Designing a minibinder against HmoA

The target is the heme-degrading monooxygenase HmoA, or possibly one domain of it. The binding site spans helices, strands and a long loop, and mixes hydrophobic side chains with charged ones.

Target sequence: MVTVGMYYDVIPEKTTLFTAKFQEVIELMKTIEGHKSSFLYQRVDDPHSFAVLSEWSDQQAFLDFIRSDTFRQVTTWGREQILRSMPKHKIYPRSEDLGRPS

The starting design is a minibinder of 83 residues: SNGYYKVSLADFLKEVEKRTKGLSDKEKAKVIIELFKETFRKLGVTDKEVDEYVKDEGVENDAEKVLDVVGIFFFFFAIAFVN

Predicted complex (target, then binder):
Amino acid sequence: MVTVGMYYDVIPEKTTLFTAKFQEVIELMKTIEGHKSSFLYQRVDDPHSFAVLSEWSDQQAFLDFIRSDTFRQVTTWGREQILRSMPKHKIYPRSEDLGRPS
Amino acid sequence: SNGYYKVSLADFLKEVEKRTKGLSDKEKAKVIIELFKETFRKLGVTDKEVDEYVKDEGVENDAEKVLDVVGIFFFFFAIAFVN
């Protein structure tokens, strides 16, 4: 079991839009094979910083979703900026830690 | 900017295949990183941010792993632009 952390620095005026969009995405993700849960977290001391923590059966289940034909057809539009900075991701535990000590 | 850029991971992969035909794995990784930069500039991602991310992930010489990072970015921006 692994957790994928996705970290977003949202434009202050766009936080309501971001949280609404996340709710739509979480409903879609409930149907994905190997997806266990996803939760949105807000940093107390910087309320425009958000984390999405998604639990998966294993890292391969997450990669299988990213590599799926269904996901490959999802489109991205550069329509409106919601983020102040680059999103980041981390996988917990890290992939190299799953198979051996570092 | 003043228009929509409609792109999918499938579109990205088709262009990768076209540009990397006949290249070694290391050469493919470089071409994929350049296309990654081209694609995400229109979403506000700088070339330096891409370079740092790929370097921090340790994948800059592995075409398959660079593609996984690209897929993760499509997922990030799908969440941010779902409408």
């Amino acid at each position: 079991m692994v957790t994928v952390g996705m970290y977003y620095d949202v434009i202050p005026e766009k936080t309501t839009l971001f949280t609404a969009k996340f709710q739509e995405v979480i409903e879609l993700m409930k149907t994905i094979e190997g997806h266990k849960s996803s939760f949105l977290y807000q940093r107390v001391d910087d309320p425009h910083s958000f984390a999405v923590l998604s639990e998966w059966s294993d890292q391969q289940a997450f990669l299988d979703f990213i590599r799926s034909d269904t996901f490959r057809q999802v489109t991205t539009w550069g329509r409106e900026q919601i983020l102040r900075s680059m999103p980041k991701h981390k996988i917990y535990p890290r992939s190299e830690d799953l198979g051996r000590p570092s | 900017s003043n228009g929509y850029y409609k792109v999918s991971l499938a579109d990205f992969l088709k262009e990768v295949e076209k540009r990397t035909k006949g290249l070694s794995d290391k050469e493919k990784a470089k071409v994929i990183i350049e296309l990654f930069k081209e694609t995400f500039r229109k979403l506000g991602v700088t070339d330096k941010e891409v370079d740092e991310y790929v370097k921090d992930e340790g994948v800059e010489n592995d075409a398959e792993k660079v593609l996984d990072v690209v897929g993760i970015f499509f997922f990030f921006f799908a969440i941010a632009f779902v409408n």

All structures and outcomes here are computed, with binding judged from predicted complexes rather than measured. Each mutant is made from the running best and compared with it, and only an improvement is carried forward. Substitutions always refer to the binder.

Problem: Would you expect E57H to loosen the binder's hold on the target?

Solution: Yes, the predicted hold loosens. In binder helix 3, glutamate only grazes target H89, whereas histidine packs against it and hydrogen-bonds to its side chain and backbone. These added contacts do not explain the setback.

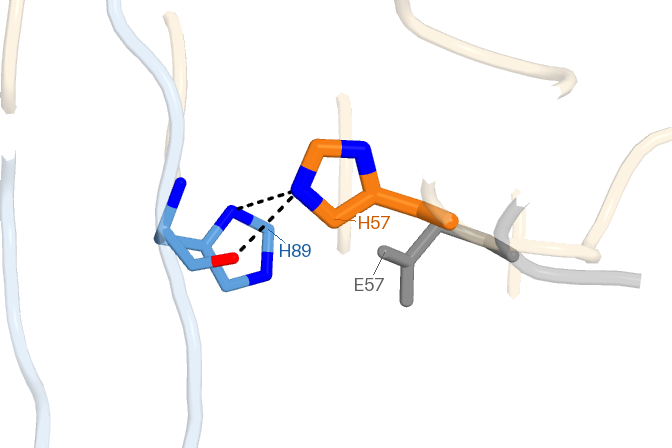
E57H beside target H89, with the old side chain in gray, the new one in orange and target residues in blue. Each close-up shows one of several predicted models, with close polar atoms joined by dashes; a bond that most other predictions lack is treated as absent in the text.

Problem: Do A10Y, K42N and N83W together sacrifice binding strength?

Solution: Yes, predicted strength drops. Binder A10 originally sits against target R72 with a backbone hydrogen bond, while the other two positions only brush the target loop. Tyrosine may crowd that close approach, but the mutant has no reliable modelled pose and the blame cannot be assigned.

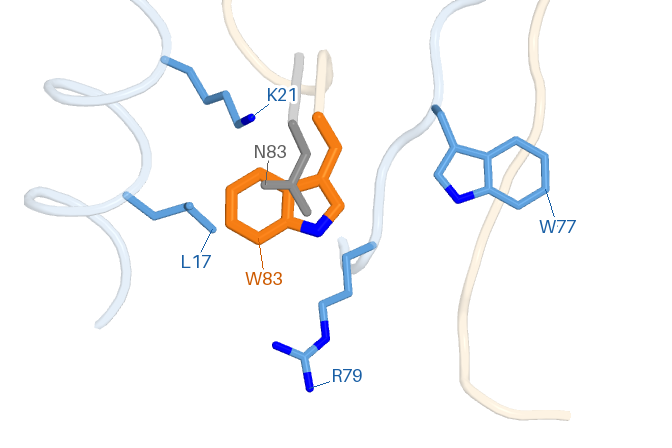
N83W with target L17, K21, W77 and R79.

Problem: Are V7G, L43T and G71V tolerated without loss of affinity?

Solution: No, predicted affinity falls sharply. Before the change, binder V7 pairs its backbone with target T76, binder L43 rests on target T76 and G78, and binder G71 skims target I66 and F71. Afterward, no convincing complex forms. A floppier backbone, lost hydrophobic packing or valine's branching could each contribute.

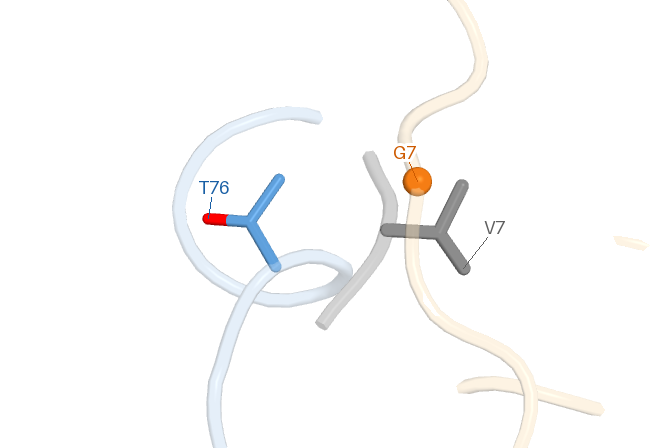
V7G with target T76.

Problem: What's F76Y likely to do to binding?

Solution: Binding is predicted to diminish. Binder F76, in helix 4, nestles against target M6, P87, K88 and H89. Tyrosine adds only a hydroxyl, yet the binder's placement becomes uncertain, suggesting that this pocket poorly accommodates a longer, polar-tipped ring.

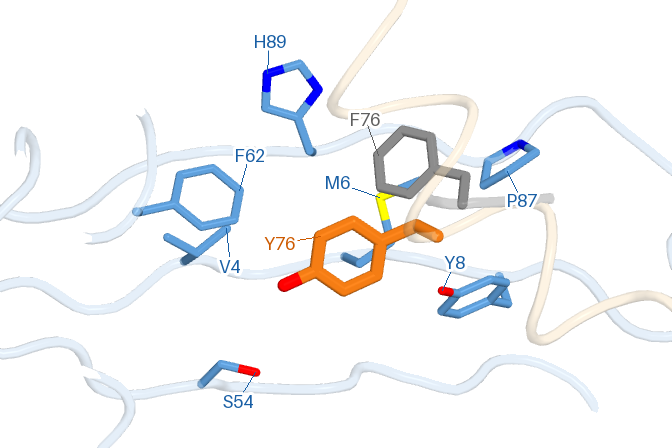
F76Y among target residues including M6, Y8, P87 and H89.

Problem: Would you expect L13F to loosen the hold?

Solution: Yes, the modelled hold is looser. Both side chains lean on target R72 from binder helix 1. Binder A10 loses its packing on that arginine while new contacts appear elsewhere, so the larger ring may nudge the binder into a poorer fit.

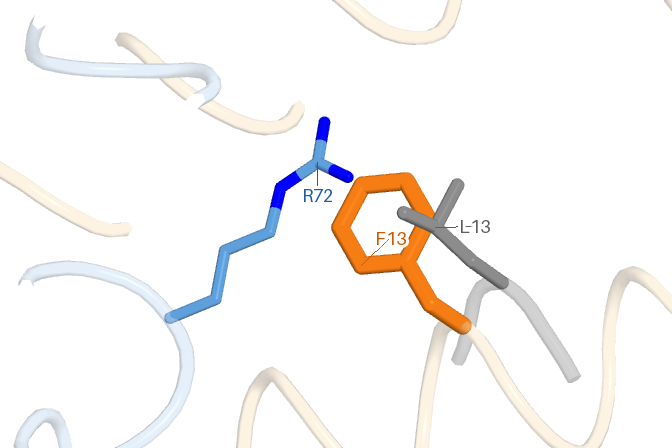
L13F with target R72.

Problem: Do F73Q, F75L and F76M sacrifice binding strength?

Solution: No, predicted strength improves greatly, and this mutant becomes the running best. All three positions lie in binder helix 4. Glutamine at 73 keeps the contact with target M86 and adds a hydrogen bond to the backbone of target P87. Leucine at 75 stays among target M6, F65, I66 and F71, trading target M29 for F62. Methionine at 76 keeps the old partners and also reaches target Y8, which hydrogen-bonds to its backbone.

Slimmer, more flexible side chains plausibly let the helix settle better than rigid rings do, though no single substitution can take the credit.

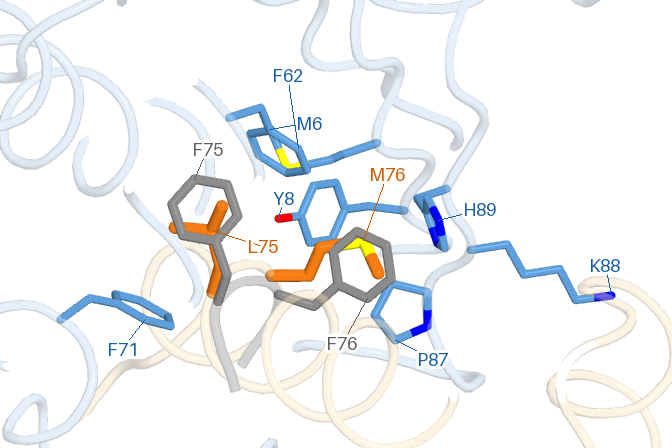
F75L and F76M among target residues including M6, Y8, F62, F71 and H89.

Problem: Are S8E and L75Q tolerated without loss of affinity?

Solution: No, computed affinity is lost. Glutamate at binder loop position 8 turns a glancing contact with target T75 into a hydrogen bond, but glutamine at 75 gives up target F62 and F65. Placing a polar amide in that hydrophobic cluster is probably the greater cost.

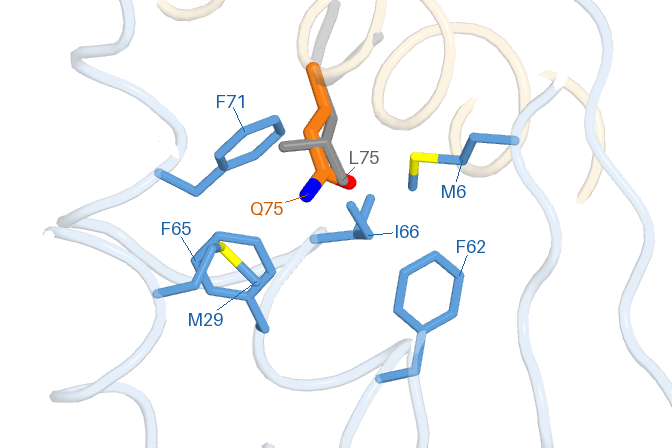
L75Q with target M6, M29, F62, F65, I66 and F71.

Problem: What's F74I likely to do to binding?

Solution: Little or nothing, by prediction. Isoleucine in binder helix 4 still meets target F71 but loses the packing and hydrogen bond that phenylalanine makes with target T76. A smaller hydrophobic group seems sufficient, though without a gain the binder keeps F74.

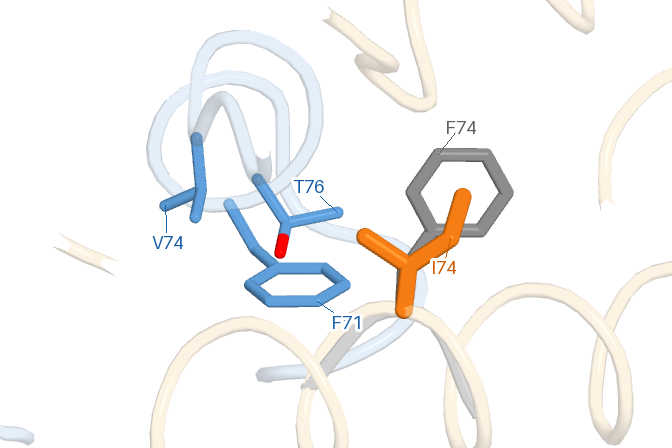
F74I with target F71, V74 and T76.

Problem: Would you expect Y5L and I72K to loosen the hold?

Solution: Yes, the predicted hold is far looser. Binder Y5 only skirts the target loop, while binder I72, in helix 4, fits against target F62, I66 and H89. The mutant cannot be placed with confidence. A charge in that largely nonpolar patch is the likelier cause, although it is not tested alone.

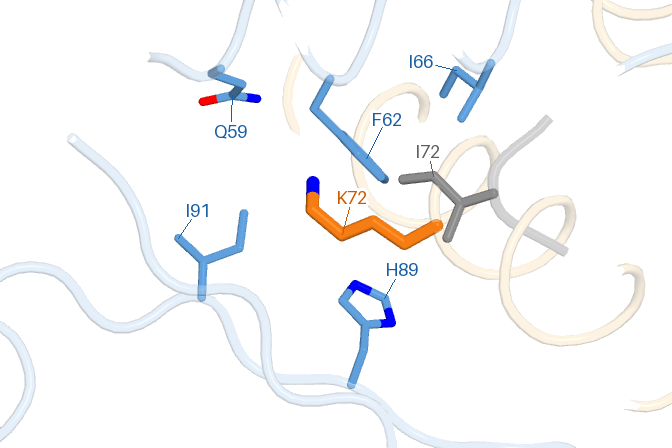
I72K with target Q59, F62, I66, H89 and I91.

Problem: Do F36W and A80Y sacrifice binding strength?

Solution: No, modelled strength is roughly preserved. Tryptophan in binder helix 2 loses phenylalanine's contact with target M86. Tyrosine in helix 4 keeps alanine's contacts with target F18 and L83 and swaps target Y8 for I82. The extra bulk appears to buy nothing overall, and neither substitution is kept.

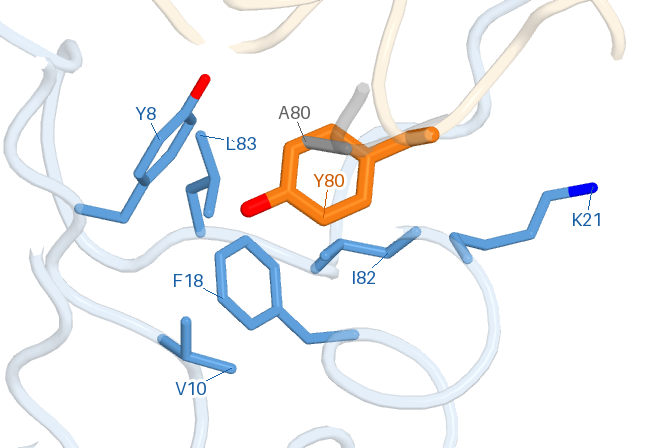
A80Y among target residues including Y8, F18, I82 and L83.

Problem: Are T46S, Q73Y and M76L tolerated without loss of affinity?

Solution: No, expected affinity declines. Binder loop position 46 has no lasting target contact either way. Tyrosine at 73 loses both target M86 and the hydrogen bond to target P87, while leucine at 76 stops packing against target Y8. Binder F36 and E49 also lose interactions with target M86, so a weaker grip along this stretch may be responsible.

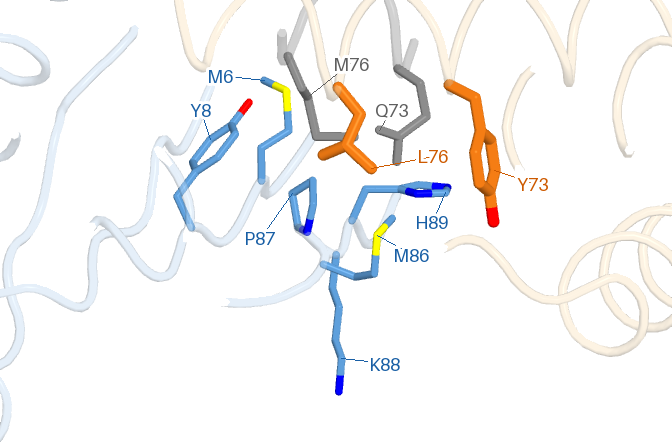
M76L and Q73Y with target M6, Y8 and M86 through H89.

Problem: What are L9W and I72K likely to do to binding?

Solution: They are predicted to diminish it greatly. Tryptophan in binder helix 1 retains target F71 and R72, with its backbone hydrogen bond moving from target R72 to V74. Lysine at 72 loses target I66, and binder L75 loses target M6. Both mutants containing I72K fare badly, which points to the lysine without isolating it.

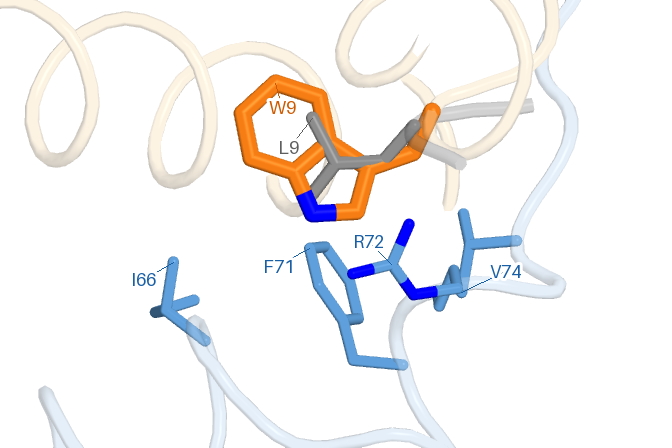
L9W with target I66, F71, R72 and V74.

Problem: Would you expect L9E, V45I and F77Y to loosen the hold?

Solution: No, the computed hold is about the same, so the running best stands. Glutamate at 9 exchanges packing on target F71 for a salt bridge with target R72, perhaps an even trade. Binder loop position 45 still touches target M86, and tyrosine at 77 keeps target L83 and P87 but loses target T76.

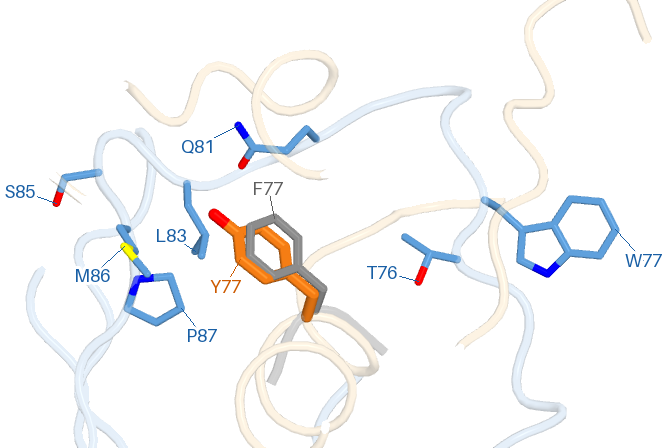
F77Y among target residues including T76, L83, M86 and P87.

Problem: Do D56P and E57H sacrifice binding strength?

Solution: No, predicted strength improves, and both join the running best. In binder helix 3, proline drops aspartate's faint contact with target K88, while histidine packs against target H89 much as glutamate does in the parent. Binder V50 gains packing on target M86, and binder Q73 on target P87.

E57H alone is unfavorable in the starting design, so the difference may come from proline adjusting the helix or from the remodelled helix 4.

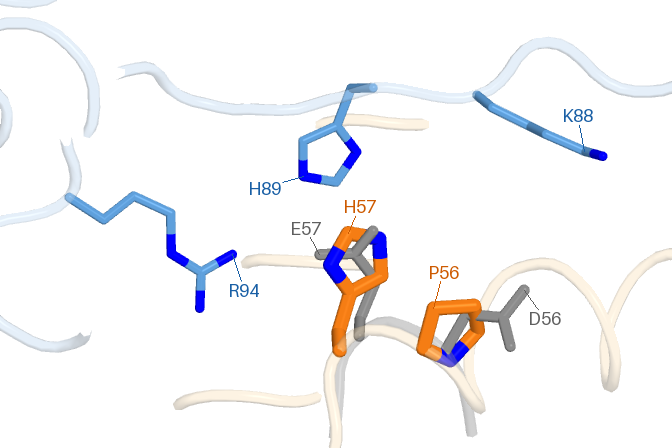
E57H and D56P with target K88, H89 and R94.

Problem: Is G71R tolerated without loss of affinity?

Solution: Yes, and predicted affinity even improves, making this the running best. Where glycine hardly reaches the target from helix 4, arginine lies along target I66 and R67. Binder L9 also gains target V74, although binder F74 and L75 shed some packing. The long side chain's added contact apparently outweighs having a positive charge near target R67.

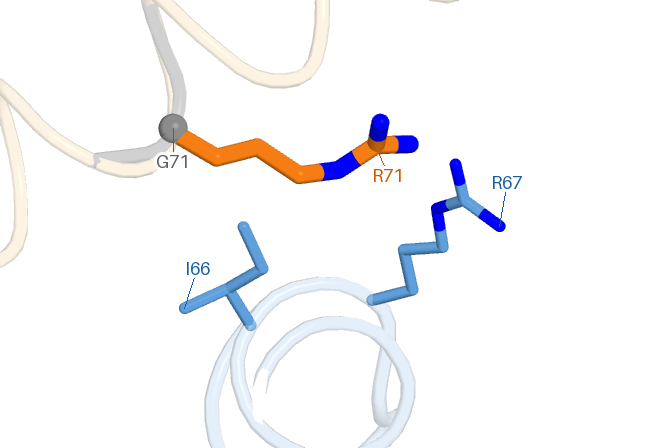
G71R with target I66 and R67.

Problem: What's S1G likely to do to binding?

Solution: No real change is expected, and it is not kept. Serine at the binder's N-terminus only brushes target Q81, and glycine makes no persistent contact. The position seems too peripheral to matter much.

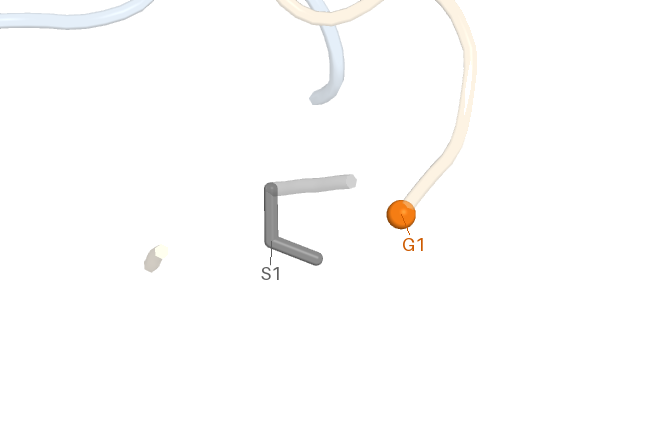
S1G, with the old binder laid onto the new pose and no target residue close enough to draw.

Problem: Would you expect I72V to loosen the hold?

Solution: No, the predicted hold is essentially unchanged, and isoleucine stays. Valine retains target F62 and H89 but loses target I66. Lysine loses the same contact, which suggests that the trouble in the I72K mutants lies more with charge or shape than with that missing contact.

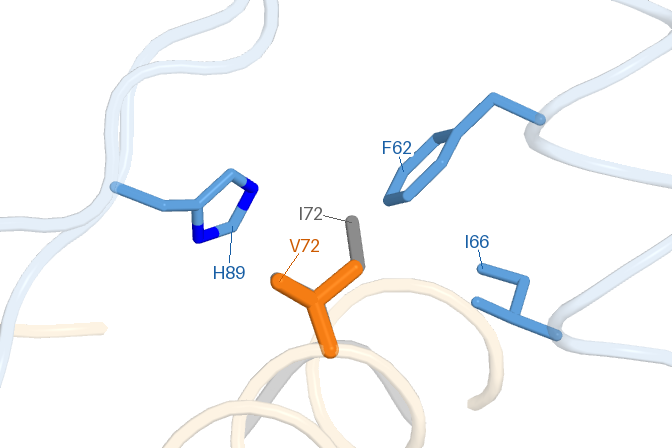
I72V with target F62, I66 and H89.

The best design overall carries D56P, E57H, G71R, F73Q, F75L and F76M. Its interface is confidently modelled, and it is predicted to bind far better than the start.

Final sequence: SNGYYKVSLADFLKEVEKRTKGLSDKEKAKVIIELFKETFRKLGVTDKEVDEYVKPHGVENDAEKVLDVVRIQFLMFAIAFVN

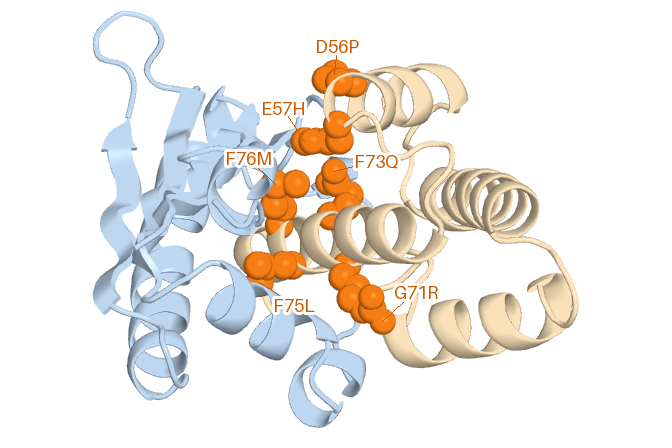
The final complex, with the target in pale blue, the binder in pale orange and side chains that differ from the start as orange spheres.

The predictions favor an interface built around binder helix 4, with medium-sized hydrophobic side chains at its center. That means isoleucine or valine at 72 against target F62 and H89, leucine at 75 among target M6, F62, F65 and F71, and methionine at 76 reaching target Y8 and P87 through H89. Beside these, they favor glutamine at 73 to hydrogen-bond with the target backbone, and a long arginine at 71 to cover target I66 and R67.

Around that core, binder E49, V50, Y53 and H57 line target M86 through H89, with the histidine favored only in the company of P56 and the revised helix 4. Binder positions 7, 9 and 10 make backbone hydrogen bonds to target T76, V74 and R72, and position 9 appears to allow some variety in its side chain.

The predictions argue against tyrosine at binder position 76 and phenylalanine at 13. On evidence from combined substitutions, they also disfavor lysine at 72, glutamine at 75 and a crowd of aromatic rings at 73, 75 and 76. A close fit seems to count for more on this target than added bulk.